The target is the phage gp6-like head-tail connector protein from Rhodobacterales.

Target sequence: MALTLIPPPVSTPVDLAQLRAHLRLEEGDDTEYLQHCLDVAIAQFDGDDGELGRALIAQSWRESFPWVPAAGGSVELSLSPVSSVLKVEVFNLAGDWDEVPGSAVELFEVGGRSYVSAAAWPRPGRQRAPLRIEYVAGYGAAASAVPRPIGHAILLFAAHLYKAREPVVFDAKPVEVPLSISRLVANYKTWWR

Starting minibinder: SSSRRAGGVTLEEIAREAERLKEEIRRAEGRLTREDLRELLESLRELFSRYLAEGGKASPEDLYEEGMRLREEIVREYEEAKRRR

Predicted complex (target, then binder):
């Protein structure tokens, strides 16, 4: 697997109070089920398994790559937007991770997607996953940083899940996102999602 | 490294892969799921990623425009196949 979330985000793009208000529910009603619906809705749009190829609330990831670039070459980071690169490491012949100095690495953005380049890359000591990069992805630390169409899509999808009231069963297909909701986020999908 | 040609991945190879993916979508006659589509697009992404990693000559902006064009063509083929089913 290519991506690992290092610490979880400390806030959420939509909170339970917003969902309750949208559904006109009293505080205390169906708390566990509402939280479940909200968690499922957030997971639909946030992170590596989400539809958008984006992190919403700022979160750190470690991504592994199947090759080390040639001199002057770049890699595309799977999640965007990226605010900083924390660490770039290449696996060496001694079986250790060599750090590429931050001063040798450039982070740049094209079309809302983030890339890492360097004039020179260390030679890898193994073929399998010889490069890993840790980075911070997301729109910011607070819910207010997340684009409002994405937050609204989460809210609507969580409400949709709640109103459907279908129990989740093993091997059941996931509930599909309604087209009206998918259209809210269409412009935020990265080009491979 | 596993270059398909002596100079690495080329933009012509990427275009041929995009055509191959559209044909695969047509052959499936609307039976592909959204997850299947994502996996097909991932194969194209891997070629673009290889091109970038090998220091390909196209500017990042030109590569973005070409990638978005090819992606839109593939998604349109998928949606048309779904409507015909």
């Amino acid at each position: 697997m290519a991506l690992t979330l290092i610490p979880p985000p400390v806030s959420t793009p939509v909170d339970l109070a917003q969902l309750r208000a949208h559904l006109r529910l009293e505080e205390g009603d169906d708390t566990e089920y509402l939280q479940h619906c909200l968690d499922v809705a957030i997971a639909q749009f946030d992170g590596d398994d989400g539809e958008l190829g984006r992190a919403l609330i700022a979160q750190s990831w470690r991504e592994s790559f199947p090759w080390v670039p040639a001199a002057g070459g770049s890699v595309e980071l799977s999640l965007s937007p990226v605010s900083s690169v924390l660490k770039v490491e290449v696996f060496n012949l001694a079986g250790d991770w060599d750090e590429v100095p931050g001063s040798a690495v450039e982070l740049f953005e094209v079309g809302g997607r983030s890339y890492v380049s360097a004039a020179a890359w260390p030679r890898p000591g193994r073929q399998r996953a010889p490069l890993r990069i840790e980075y911070v992805a997301g729109y910011g630390a607070a819910a207010s940083a997340v684009p409002r169409p994405i937050g609204h899509a989460i809210l609507l999808f969580a409400a949709h899940l709640y109103k459907a009231r279908e129990p989740v069963v093993f091997d059941a297909k996931p509930v599909e996102v309604p087209l009206s909701i998918s259209r809210l986020v269409a412009n935020y999908k990265t080009w491979w999602r | 490294s596993s270059s398909r040609r002596a100079g690495g991945v080329t933009l012509e190879e990427i275009a041929r892969e995009a055509e191959r993916l559209k044909e695969e979508i047509r052959r499936a006659e609307g039976r592909l799921t959204r997850e299947d589509l994502r996996e097909l697009l991932e194969s194209l992404r891997e070629l673009f990623s290889r091109y970038l990693a090998e220091g390909g000559k196209a500017s990042p902006e030109d590569l973005y425009e070409e990638g978005m064009r090819l992606r839109e063509e593939i998604v349109r083929e998928y949606e048309e196949a779904k409507r015909r089913r």

No experiments stand behind what follows: the structures and binding outcomes are all computed predictions.

The first variant combines L44→V and E54→R, with no real difference in predicted binding. In the binder's helix 2, L44 rests against target W192, a contact the shorter valine does not maintain. Position 54 only grazes target A70 with either charge. Neither change is kept.

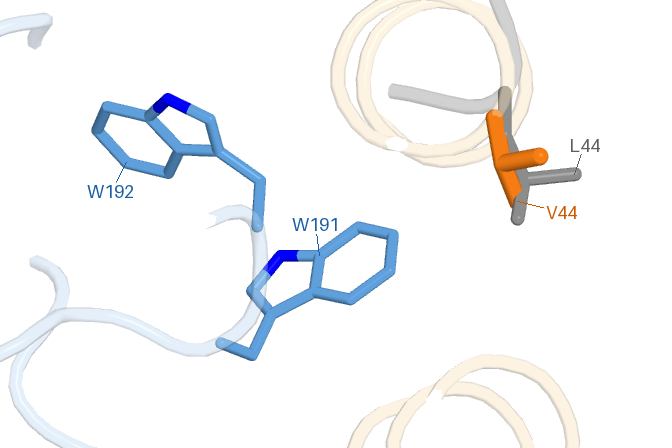
L44→V near target W191 and W192, with the old side chain in gray, the new one in orange and target residues in blue. Here and below, any dashes link polar atoms that lie close in one sampled model; some don't hold up in repeat predictions, and the text doesn't count them.

Adding E61→F to the binder should make binding weaker. E61, in helix 3, only brushes target V110, yet with phenylalanine there the binder has no reliable placement. So marginal a contact does not explain the loss.

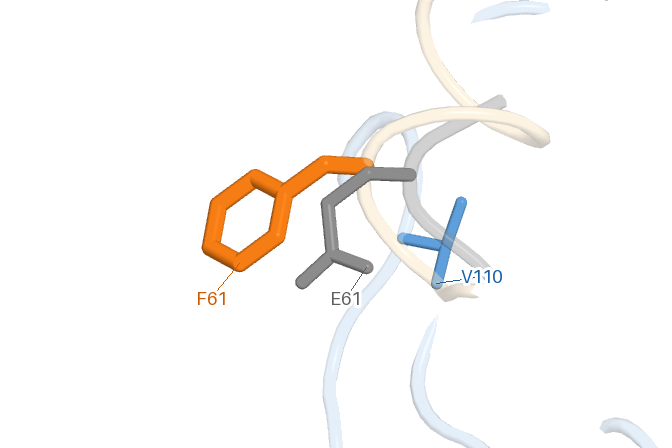
E61→F beside target V110.

With E46→F, the modelled complex strengthens. The glutamate in helix 2 has no lasting contact with the target, whereas phenylalanine lies against target W67. An aromatic ring can cover part of a tryptophan without burying a charge, which plausibly accounts for the gain. This variant becomes the running best.

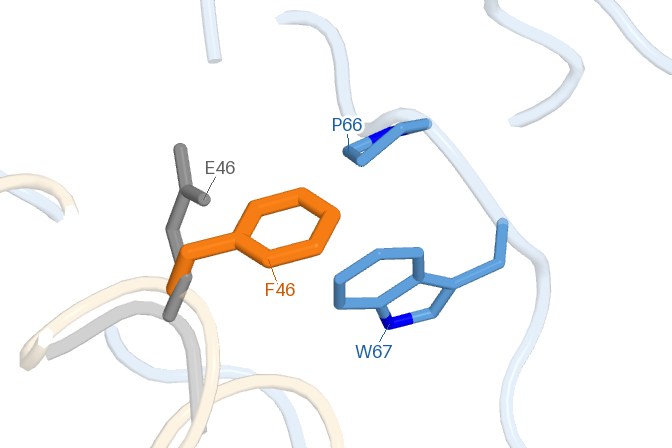
E46→F with target P66 and W67.

The S49→R variant should bind less tightly than the running best. The small serine in helix 2 sits against target W67. Arginine instead reaches target M1 and forms salt bridges with target E63 and E76. These look attractive, but apparently do not repay the lost fit at the tryptophan.

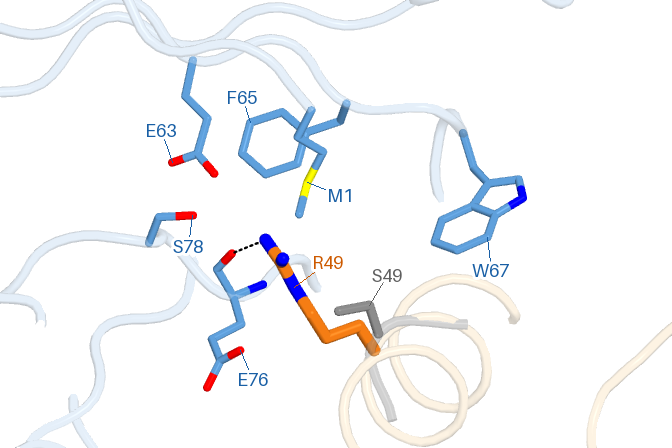
S49→R among target M1, E63, W67 and E76.

Next, L52→Q is predicted to bind more weakly than the running best. L52, late in helix 2, touches target S74 and Y115 and makes a backbone-to-backbone hydrogen bond with that serine. Glutamine keeps the tyrosine contact, but binder residues 52 and 53 both lose their backbone bonds to target S74, suggesting that the helix end shifts.

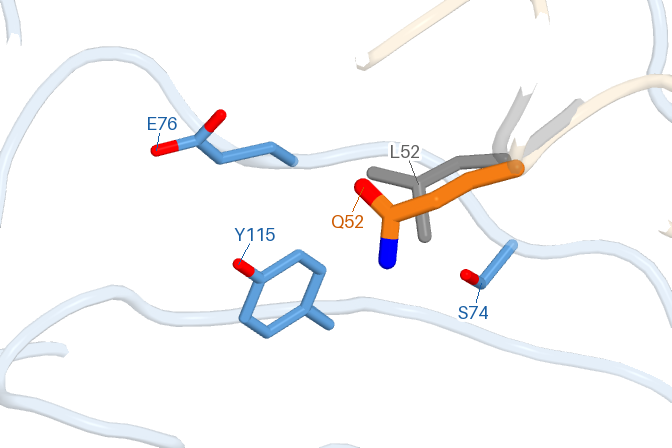
L52→Q with target S74, E76 and Y115.

In the L44→W variant, the computed interaction is weakened. Both leucine and tryptophan lean on target W192, so the larger ring finds no new partner. Its bulk may be awkward here, though the contacts alone do not show why.

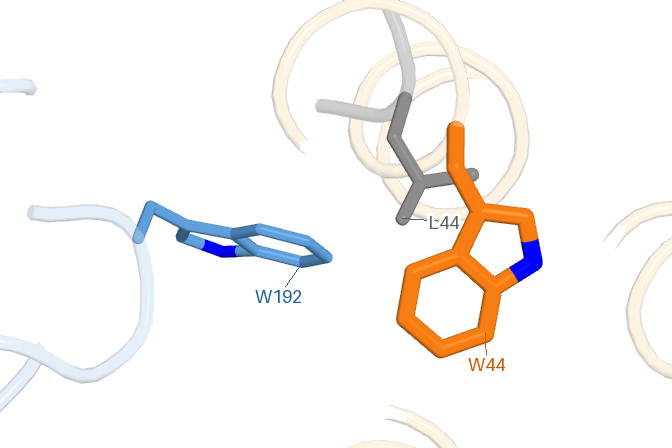
L44→W next to target W192.

For A53→K, the prediction is a large loss of binding. A53, near the end of helix 2, nestles against target W67 and P69 while its backbone hydrogen-bonds to the backbones of target A70 and S74. With lysine, no dependable binding mode emerges. A long, charged side chain probably cannot fit where the chains approach so closely.

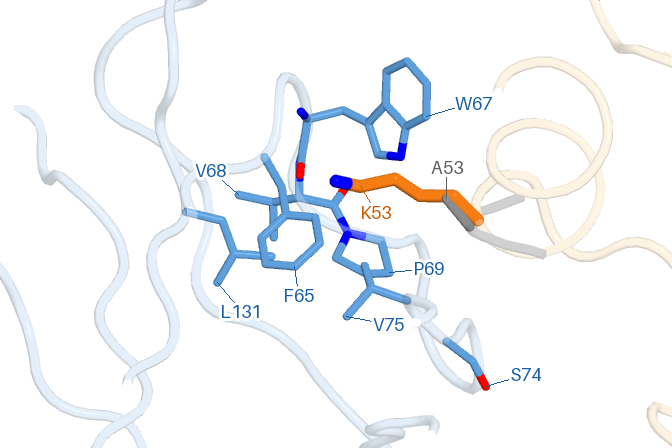
A53→K laid onto the earlier design's pose, among target F65, W67, P69, S74 and V75.

Introducing S49→V should loosen binding. Valine touches target E76 in place of target W67, and contacts vanish elsewhere: binder A53 with target P69, binder E61 with target V110, and binder R71 with target W191. Like arginine, it is larger than serine and gives up the tryptophan, so a small residue may be what lets the binder seat well.

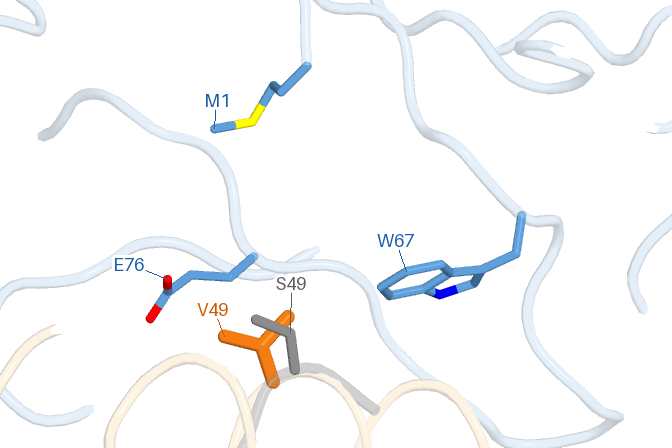
S49→V with target M1, W67 and E76.

With R34→Y and Y64→R together, the predicted complex weakens sharply. R34 in helix 2 makes no persistent contact, while Y64 in helix 3 covers target V110, G111 and W191. The variant cannot be placed with confidence. Putting a charge on that largely nonpolar patch is the likelier cause, but the two changes are not tested separately.

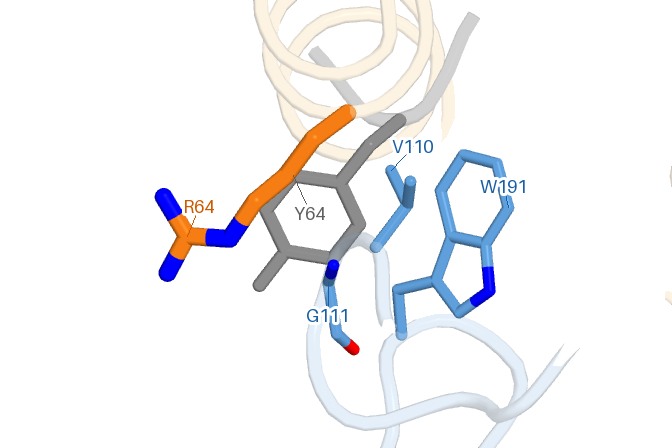
Y64→R near target V110, G111 and W191.

The variant carrying L44→A and E61→D should hold the target less tightly than the running best. Alanine still touches target W192, as leucine does, but aspartate loses the contact that E61 has with target V110. The shorter acid may lack the reach, although either change could be responsible.

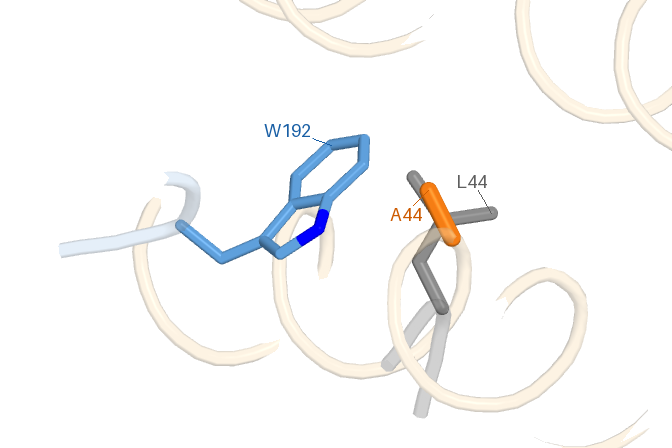
L44→A beside target W192.

R45→L is expected to bind far less tightly than the running best. R45, in helix 2, hydrogen-bonds to target S78 and lies along target W192, albeit close to the like charge of target R113. Leucine removes that possible repulsion, yet leaves no convincing bound arrangement. The site seems to need arginine's combination of a long stem and a polar tip.

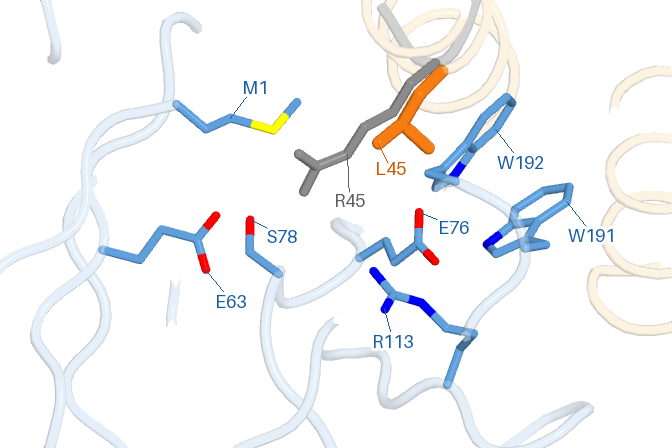
R45→L laid onto the earlier design's pose, with target E76, S78, R113, W191 and W192.

In the A53→T variant, the modelled interaction is greatly weakened. Alanine's snug contacts with target W67 and P69, and its backbone bonds, give way to an uncertain placement. Threonine is uncharged and only modestly larger, so taken with the lysine result this points to a lack of room.

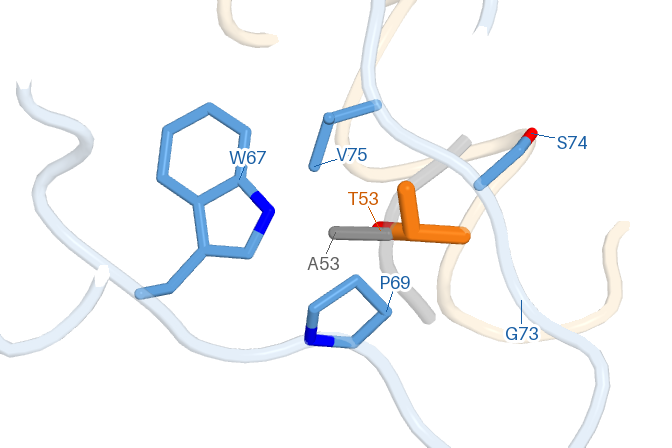
A53→T among target W67, P69, G73, S74 and V75.

Pairing G55→Y with P60→Y brings a loss in predicted binding. Binder position 55, in a loop, goes from skimming target G73 to skimming target G72 through S74. In helix 3, Y60 keeps proline's contact with target F108 and adds target S74 and V110. Binder K57 also gains a salt bridge to target E106 and touches target F108, while binder E61 loses target V110. The added contacts do not explain a loss; perhaps glycine and proline help shape the turn between the helices.

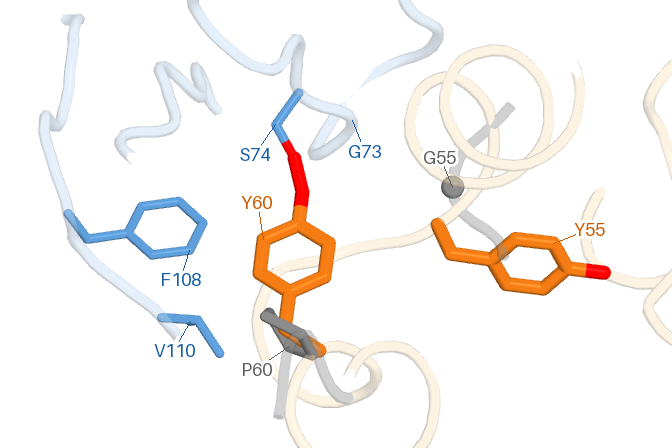
P60→Y and G55→Y with target G73, S74, F108 and V110.

Putting R71→E into the binder should make binding much weaker. From helix 3, R71 rests on target W191 and hydrogen-bonds to the backbone of target W191 and R193. Glutamate cannot donate hydrogen bonds to backbone carbonyls, which may be why the variant finds no well-defined position on the target.

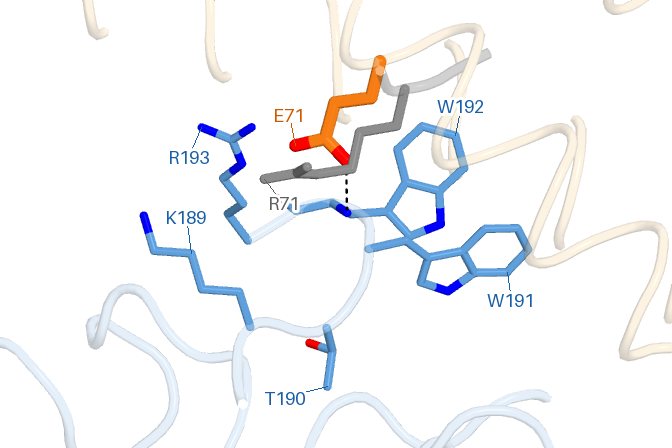
R71→E alongside target K189 through R193.

With L52→F and E73→R together, the modelled complex weakens greatly. L52 fits against target S74 and Y115 and shares a backbone bond with the serine, while E73 in helix 3 has no regular partner on the target. With both replaced, it is unclear where the binder sits. A rigid ring may crowd the end of helix 2, but the charge reversal cannot be ruled out.

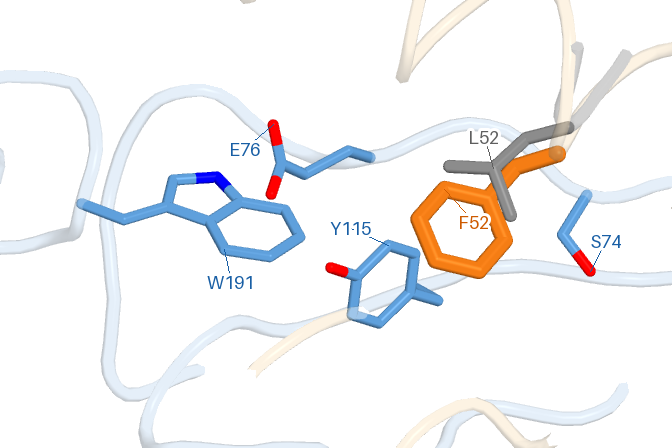
L52→F with target S74, E76, Y115 and W191.

Owing to L52→Q and M68→P together, the computed complex strengthens greatly, and this variant becomes the running best. Here Q52 keeps the backbone bond to target S74, though it gives up leucine's packing against target S74 and Y115. In helix 3, proline touches target W191 as methionine does. Further off, binder L41 meets target W192, binder E42 forms a salt bridge with target R193, and binder R45 reaches target M1.

Since L52→Q alone is unfavorable in the same background, M68→P makes the difference when Q52 is present. Proline tends to bend a helix and may reseat the binder, but whether it would help alongside L52 is untested.

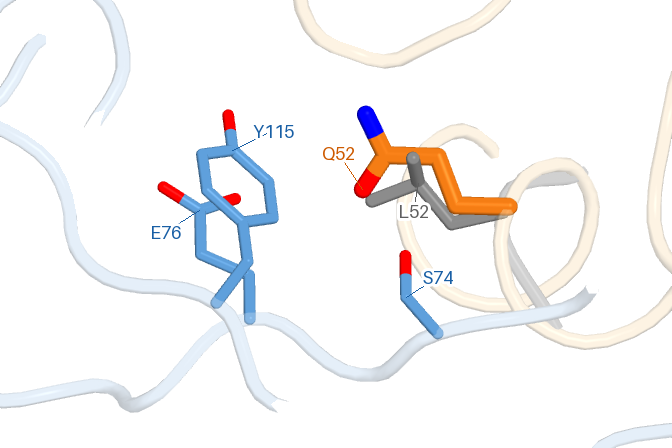
L52→Q beside target S74, E76 and Y115.

The Y64→S variant should bind less tightly than the running best. Serine keeps this position's backbone hydrogen bond to target R113, but no longer covers target V110 and G111 as tyrosine does, and binder F46 loses touch with target P66. Together with the arginine variant, this suggests that the patch prefers a broad, uncharged ring.

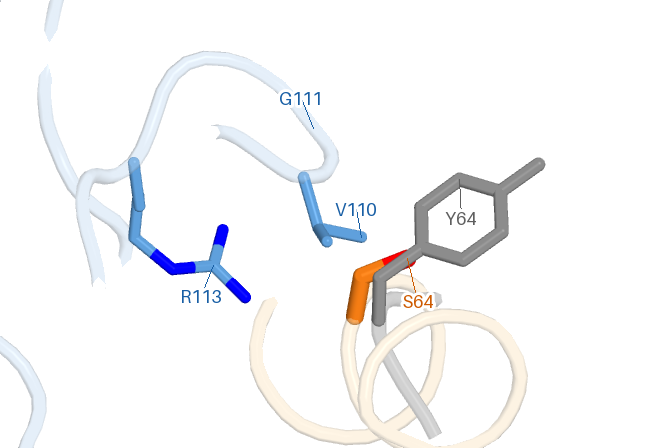
Y64→S with target V110, G111 and R113.

The best design overall carries E46→F, L52→Q and M68→P, and is predicted to bind far better than the starting design, with a confidently modelled interface.

Final minibinder: SSSRRAGGVTLEEIAREAERLKEEIRRAEGRLTREDLRELLESLRFLFSRYQAEGGKASPEDLYEEGPRLREEIVREYEEAKRRR

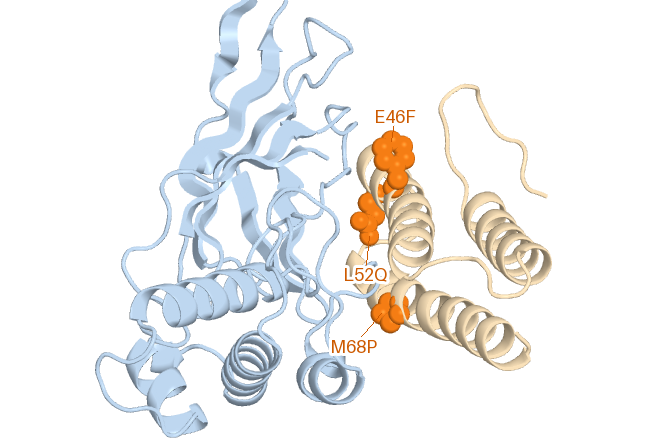
The whole final complex, with the target in pale blue, the binder in pale orange and the side chains that differ from the start as orange spheres.

For this target, the predictions favor a binder whose helices 2 and 3 cover target W67, W191 and W192. Around target W67, they favor an aromatic ring at binder position 46 and small residues at 49 and 53, with the backbone at 52 and 53 close enough to bond to target S74. Around target W191 and W192, they favor arginines at binder positions 45 and 71, which can both pack and donate hydrogen bonds, and a medium-sized aliphatic residue at 44. Tyrosine at binder position 64 suits target V110 and G111, and glutamine at 52 is favored only alongside proline at 68.

The predictions argue against enlarging binder positions 49 or 53, stripping the positive charge from 45 or 71, removing the ring at 64, and putting large aromatics at 44, at 61, or at 55 and 60 together. Extra salt bridges or contacts are not enough in themselves to improve predicted binding.